Target, a cation-binding hemerythrin HHE family protein from Candidatus Accumulibacter (possibly one domain of it): MATLEWSAALEIGHTEIDNDHRAMLGLLNRLQEASERSDRVATQAVLAELETLTRDHFAREEQLMREIHYEFSARHQKEHVHLFDEVRAQIEEMSTGIISAAAIAGFIKRWLIDHVETSDRQLAAAFARWRSNRL

Starting binder, a 117-residue nanobody: QVQLVESGGGLVQAGDSLRLSCAASGRTSRIAIIGWFRQAPGKERERVASIRVEYDLPDYADSVKGRFTISRDNAKRTLYLQMNTLKPEDTAVYYCAAGIRGRPLYWGQGTQVTVSS

Here is the predicted structure of the unmutated complex.
Amino acid sequence: MATLEWSAALEIGHTEIDNDHRAMLGLLNRLQEASERSDRVATQAVLAELETLTRDHFAREEQLMREIHYEFSARHQKEHVHLFDEVRAQIEEMSTGIISAAAIAGFIKRWLIDHVETSDRQLAAAFARWRSNRL
Amino acid sequence: QVQLVESGGGLVQAGDSLRLSCAASGRTSRIAIIGWFRQAPGKERERVASIRVEYDLPDYADSVKGRFTISRDNAKRTLYLQMNTLKPEDTAVYYCAAGIRGRPLYWGQGTQVTVSS
Repeated sequence: MATLEWSAALEIGHTEIDNDHRAMLGLLNRLQEASERSDRVATQAVLAELETLTRDHFAREEQLMREIHYEFSARHQKEHVHLFDEVRAQIEEMSTGIISAAAIAGFIKRWLIDHVETSDRQLAAAFARWRSNRL
Repeated sequence: QVQLVESGGGLVQAGDSLRLSCAASGRTSRIAIIGWFRQAPGKERERVASIRVEYDLPDYADSVKGRFTISRDNAKRTLYLQMNTLKPEDTAVYYCAAGIRGRPLYWGQGTQVTVSS
């Protein structure tokens, strides 16, 4: 699986959220690299770091949705829940040896790109409108 | 409960191709991931390739990337492993394995692949 580098095309225009996405891609690249060199200690450390960052990132988005009374908050939150459930299942499968941590990294990268370009971009647009209306 | 039966193994020459099949039966709708492992004499069993059913996402061991292709036929509940450009080091017993969330892997009985130089 090829390394995915951060690019301006993935920016949605919200500094904290864009920073989170950049950090998540960095951790996913580190996860892939640790898996490819069979470094089990590094793999577990990166997975723990990724879980914390992802949880904090989703909490930031969900707080933003609550602040602006975002119309599509339930749909957006379902996407977050689905990712956590799927990744938990894949981590359990990784312990059996049937899937690599690199494959989990690849799955999350694809999910993140799709989520950013659809749901997060929509949220960022709604936040920009809300902010303008309050001024 | 899932049963897995491999077939298609045999003796081939280096450079040949071979296609393995794994027929799945039982509660196959609950399989989330299915794949191939192999075990050469005196070695630990190793993953060859796997595919995540919902997303159709394959994962290959580095030693087989570009040479082997995993695929599924859902209508026949069959998993395939197309093995091209076979090498003597591919000689092993090949096992089909399937994962259902919250359970240990289900295993087939294995099929022997022997690649002579």

The site comprised a helical stretch of the target from H82 to T96, the G97–S100 loop, and the following helix bearing A103, F107 and R110. The nanobody's CDR2 reached both helices, while all three CDRs and the framework gathered around target I98. Numbering is sequential along each chain, rather than by an antibody scheme. Nothing was measured: all structures and changes in binding were computed.

G99L, in CDR3, raised predicted affinity. The glycine had made no steady contact, whereas leucine lay against target E93 and I98, probably filling vacant space beside the loop. Binder R101 also gained a salt bridge to target E93, while binder R52 lost one to E86. This variant became the running best.

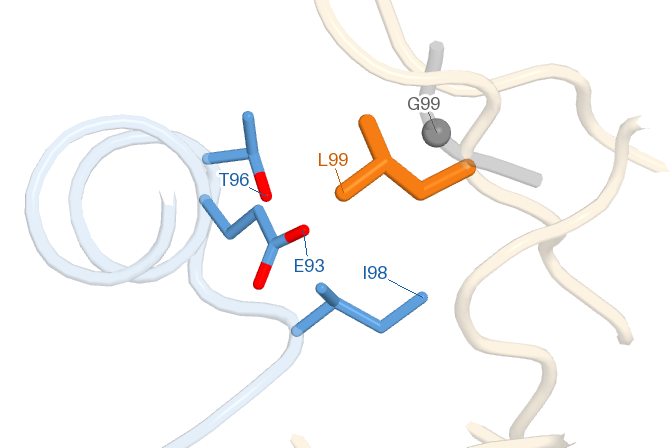
G99L near target E93, T96 and I98, with the old side chain gray, the new one orange and target residues blue. Here and below, any dashes link polar atoms that lie close in one sampled model; the text counts only contacts that most of the models share.

With V53K/L57I in CDR2, predicted affinity rose again. Binder position 53 made no lasting contact as either residue. Binder L57 had only grazed target R110, but isoleucine settled against A103, G106 and F107, and binder R52 regained its bridge to target E86. The branched side chain may have suited that flat, nonpolar patch, although neither swap was tried alone. Both were carried forward.

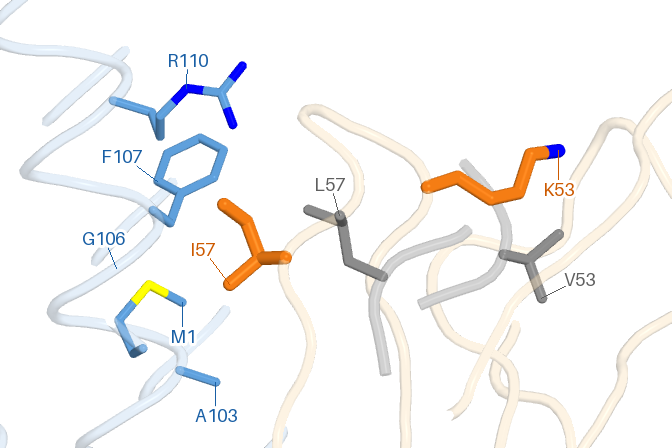
V53K/L57I, with target M1, A103, G106, F107 and R110.

Y55G left predicted affinity about level. The CDR2 tyrosine had rested on target F107, R110 and W111 and hydrogen-bonded to D114 and the R110 backbone. Glycine kept none of this, so the contacts did not explain the result. The running best retained tyrosine.

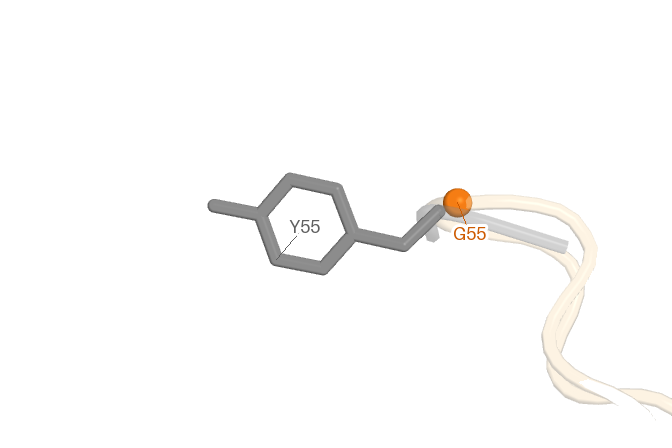
Y55G, with the old binder laid onto the new pose and no target residue near enough to draw.

Predicted affinity fell with R52H. The CDR2 arginine had formed salt bridges with target E86 and E93 and touched Q90 and F107; histidine offered only a hydrogen bond to E86. It apparently gave up the ion pairs without adding nonpolar contact in return, and was not kept.

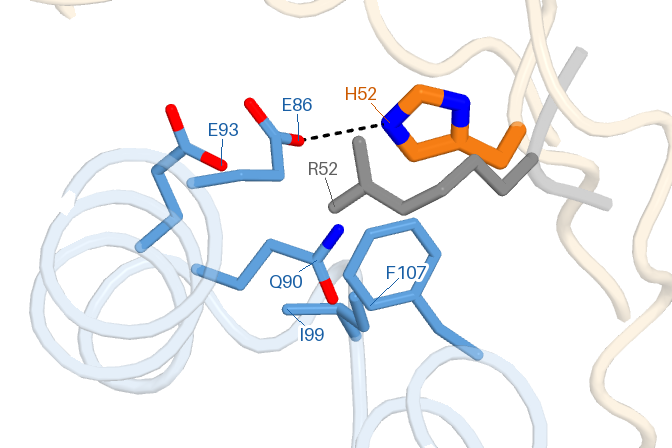
R52H among target E86, Q90, E93, I99 and F107.

S50Y brought a steep fall in predicted affinity and was discarded. The small CDR2 serine had sat against target I98 and hydrogen-bonded to its backbone. Tyrosine lost both interactions and met target I99 instead, while binder R52 and E54 lost touch with target F107. The ring was probably too bulky for so close an approach to the loop.

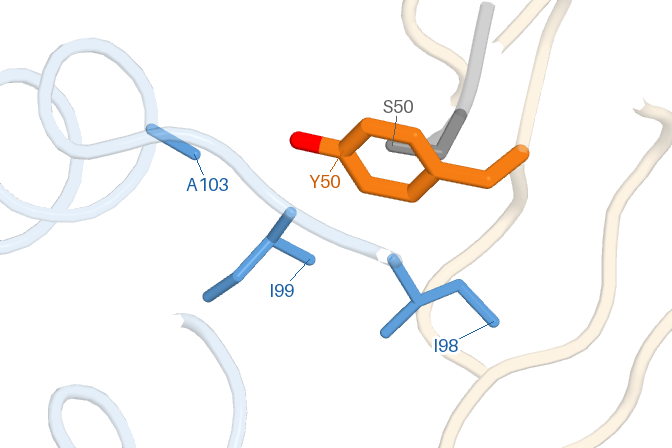
S50Y beside target I98, I99 and A103.

For R52Y, predicted affinity held roughly steady, and the running best stood. Tyrosine replaced the arginine's salt bridges with hydrogen bonds to target E86 and Q90, kept contact with F107 and reached I99. This added nonpolar contact, which histidine had lacked, may have offset the lost charge.

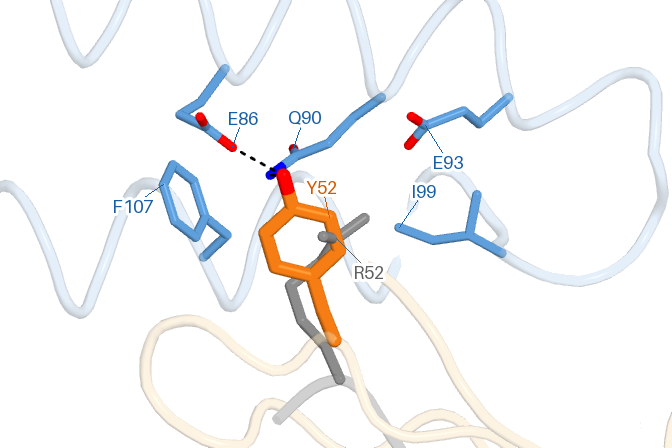
R52Y with target E86, Q90, E93, I99 and F107.

R52I produced a rise in predicted affinity. Isoleucine gave up the salt bridges and nestled among target I99, A103 and F107. Binder E54 gained a hydrogen bond to target H82 and binder R47 one to the G97 backbone, while binder Y55 lost its bond to target D114. Together, the swaps at position 52 suggested that filling the hydrophobic patch was worth more than pairing with the nearby glutamates. R52I joined the running best.

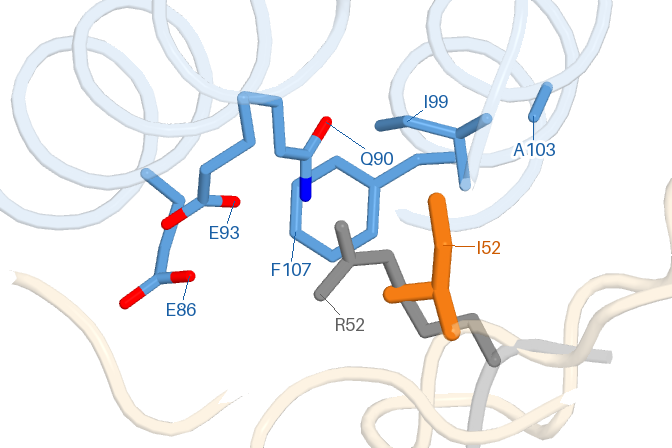
R52I amid target E86, Q90, E93, I99, A103 and F107.

Y55V lowered predicted affinity and was set aside. Valine still touched target F107 and R110 but fell short of W111, and binder I57 moved from target A103, G106 and F107 to R110. Since glycine had been tolerated on an earlier background, this disturbance of a neighbor may have mattered more than losing the ring.

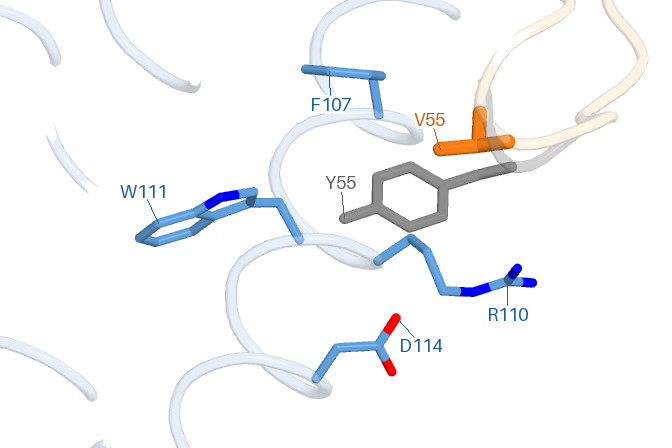
Y55V facing target F107, R110, W111 and D114.

Under Y55G/D59I, predicted affinity dropped sharply. Glycine again shed the tyrosine's contacts. In CDR2, D59 had hydrogen-bonded to both the side chain and backbone of target S100, whereas isoleucine kept only the contact with A103, which binder I57 lost. The missing hydrogen bonds were a plausible cause, but D59I was not isolated, and Y55G had been neutral only before R52I. Neither swap was retained.

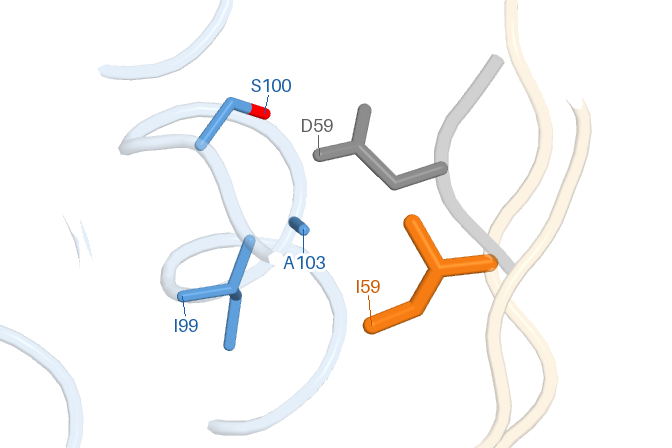
D59I next to target I99, S100 and A103.

I57W caused a large fall in predicted affinity and was dropped. Tryptophan covered target A103, G106 and F107 as isoleucine had, adding R110 and a hydrogen bond to the A103 backbone. These gains did not explain the fall, though binder I52's loss of target A103 hinted at crowding.

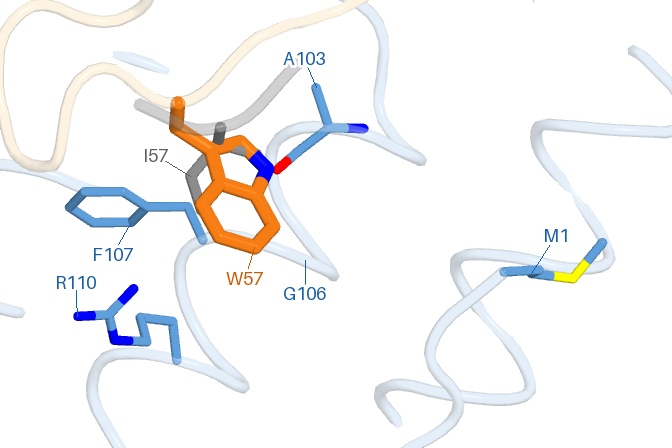
I57W with target M1, A103, G106, F107 and R110.

Predicted affinity declined with I33V/E54I, leaving the running best in place. In CDR1, the shorter valine kept target I98 but lost I99. At binder position 54, isoleucine touched target E86 and F107, removing a like-charge approach to E86 but also the hydrogen bond to H82. Either loss could have outweighed the relief from repulsion.

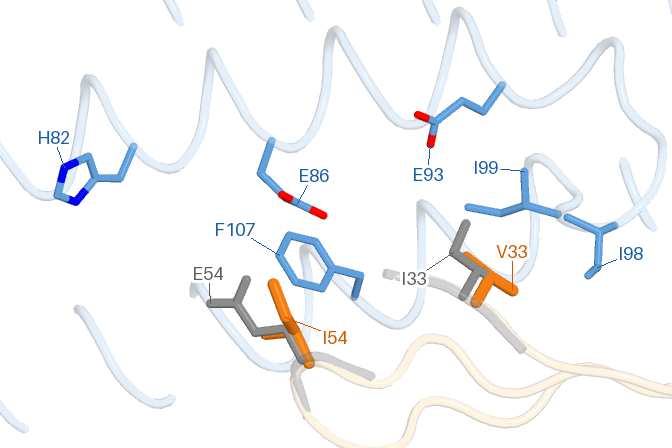
I33V/E54I with target H82, E86, E93, I98, I99 and F107.

Y55F made little difference to predicted affinity and was not adopted. Phenylalanine lay on target F107, R110 and W111 just as tyrosine had, suggesting that the hydroxyl contributed little on this background.

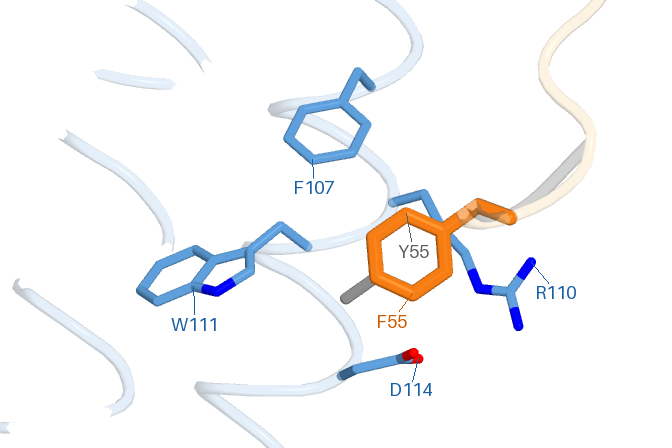
Y55F against target F107, R110, W111 and D114.

After I33Q, predicted affinity was essentially unchanged. Glutamine preserved the isoleucine's contacts with target I98 and I99 and added a hydrogen bond to E93, whose benefit may have been canceled by the cost of shielding a polar group from water. Isoleucine stayed.

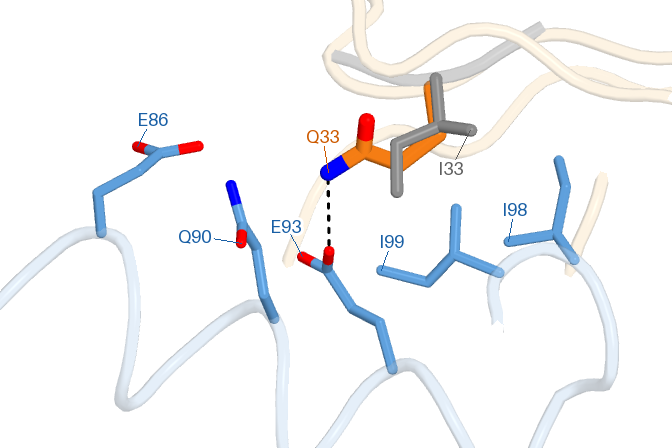
I33Q near target E86, Q90, E93, I98 and I99.

R101T, in CDR3, reduced predicted affinity and was rejected. Arginine had bridged to target E86 and E93 and lain across A89; threonine merely brushed A89. With binder R52 already replaced, this swap removed the remaining positive partner for those glutamates, a likely reason for the fall.

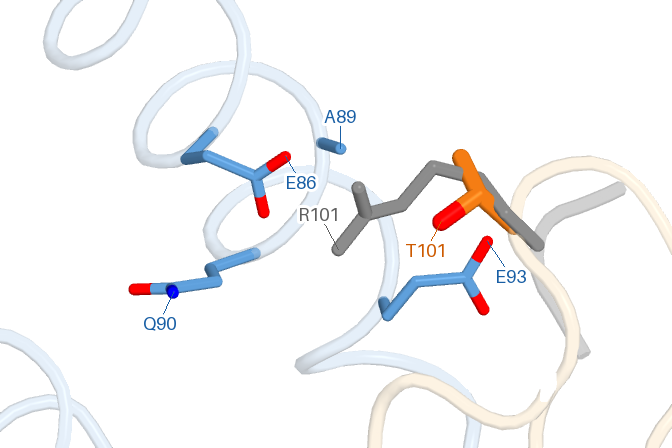
R101T opposite target E86, A89, Q90 and E93.

Y55D sent predicted affinity far down and was not kept. Of the tyrosine's partners, aspartate retained only target F107 and formed no salt bridge with R110. Binder I57 left target A103, and binder R47 and D59 lost hydrogen bonds to the target's loop backbone. A charge beside the aromatic patch seemed to unsettle the wider interface.

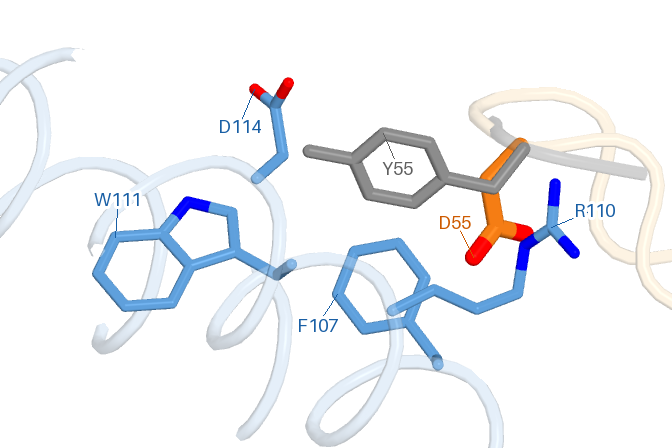
Y55D with target F107, R110, W111 and D114.

A large fall in predicted affinity followed I33V/L99H. Valine kept target I98 and I99 and added E93, while histidine added E92 and T96 to the leucine's contacts. However, binder I52 lost target A103 and F107, and binder R47 lost its bond to target G97. The pair may have shifted CDR2 off its hydrophobic patch, and neither swap was carried forward.

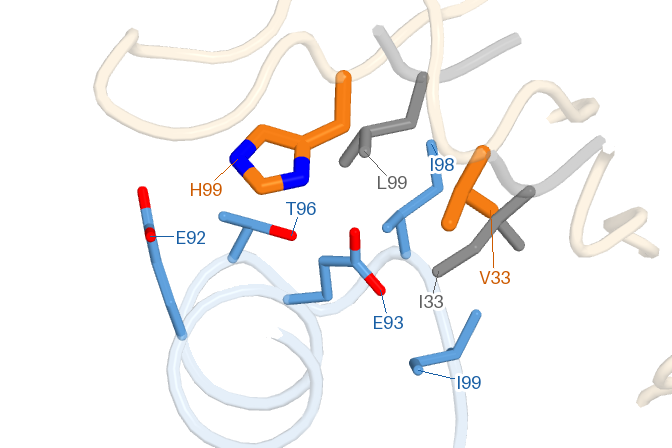
I33V/L99H with target E92, E93, T96, I98 and I99.

L99F/L105F, both in CDR3, also lowered predicted affinity and were set aside. Binder F99 kept target E93 but exchanged I98 for A89, while binder F105 touched target T96 and I98 as leucine had. Binder R101 lost its bridge to target E93. The rings may have fitted less well, though their effects could not be separated.

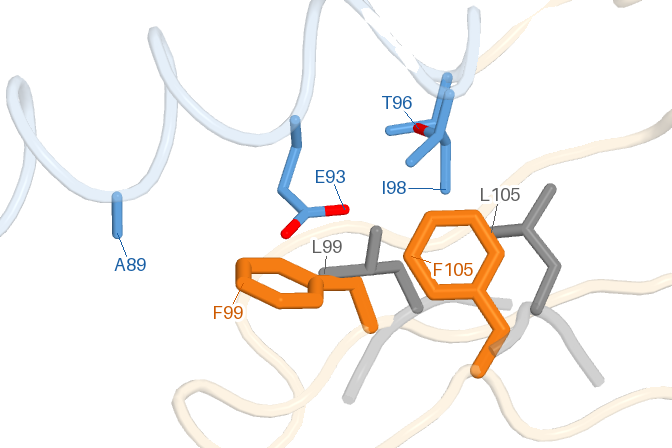
L99F/L105F with target A89, E93, T96 and I98.

The best design overall carried R52I/V53K/L57I/G99L. Its predicted affinity was far above that of the start, and its interface was modelled with confidence. Its sequence was: QVQLVESGGGLVQAGDSLRLSCAASGRTSRIAIIGWFRQAPGKERERVASIIKEYDIPDYADSVKGRFTISRDNAKRTLYLQMNTLKPEDTAVYYCAALIRGRPLYWGQGTQVTVSS

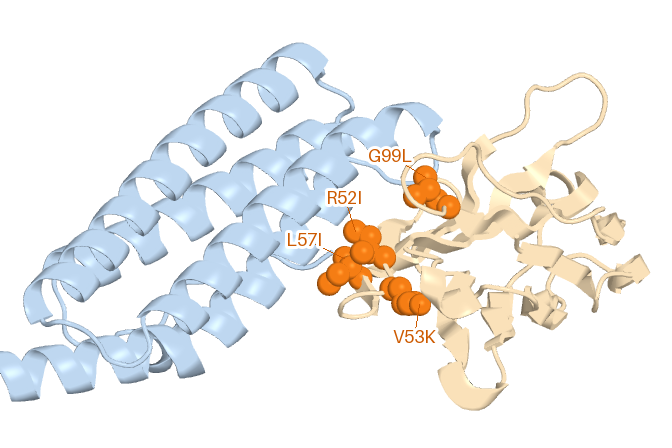
The final complex, with the target pale blue, the binder pale orange and side chains that differ from the start as orange spheres.

The predictions favored medium-sized aliphatic side chains on two hydrophobic parts of the target. Binder I52 and I57 covered the patch around target A103 and F107, while binder L99 joined I33, F37, R47 and L105 around target I98. Polar contacts framed this core: a small serine at binder position 50 for the target I98 backbone, aspartate at 59 for target S100, and arginine at 101 for target E86 and E93. Binder E54 also bonded to target H82 and framework K65 to target E36, although neither was tested alone.

Binder position 33 accepted glutamine, and 55 accepted tyrosine, phenylalanine or, on an earlier background, glycine. The predictions disfavored large rings at 50 and 57, histidine at 52, valine or aspartate at 55, and threonine at 101. They also went against the paired swaps that replaced E54, D59 or L99.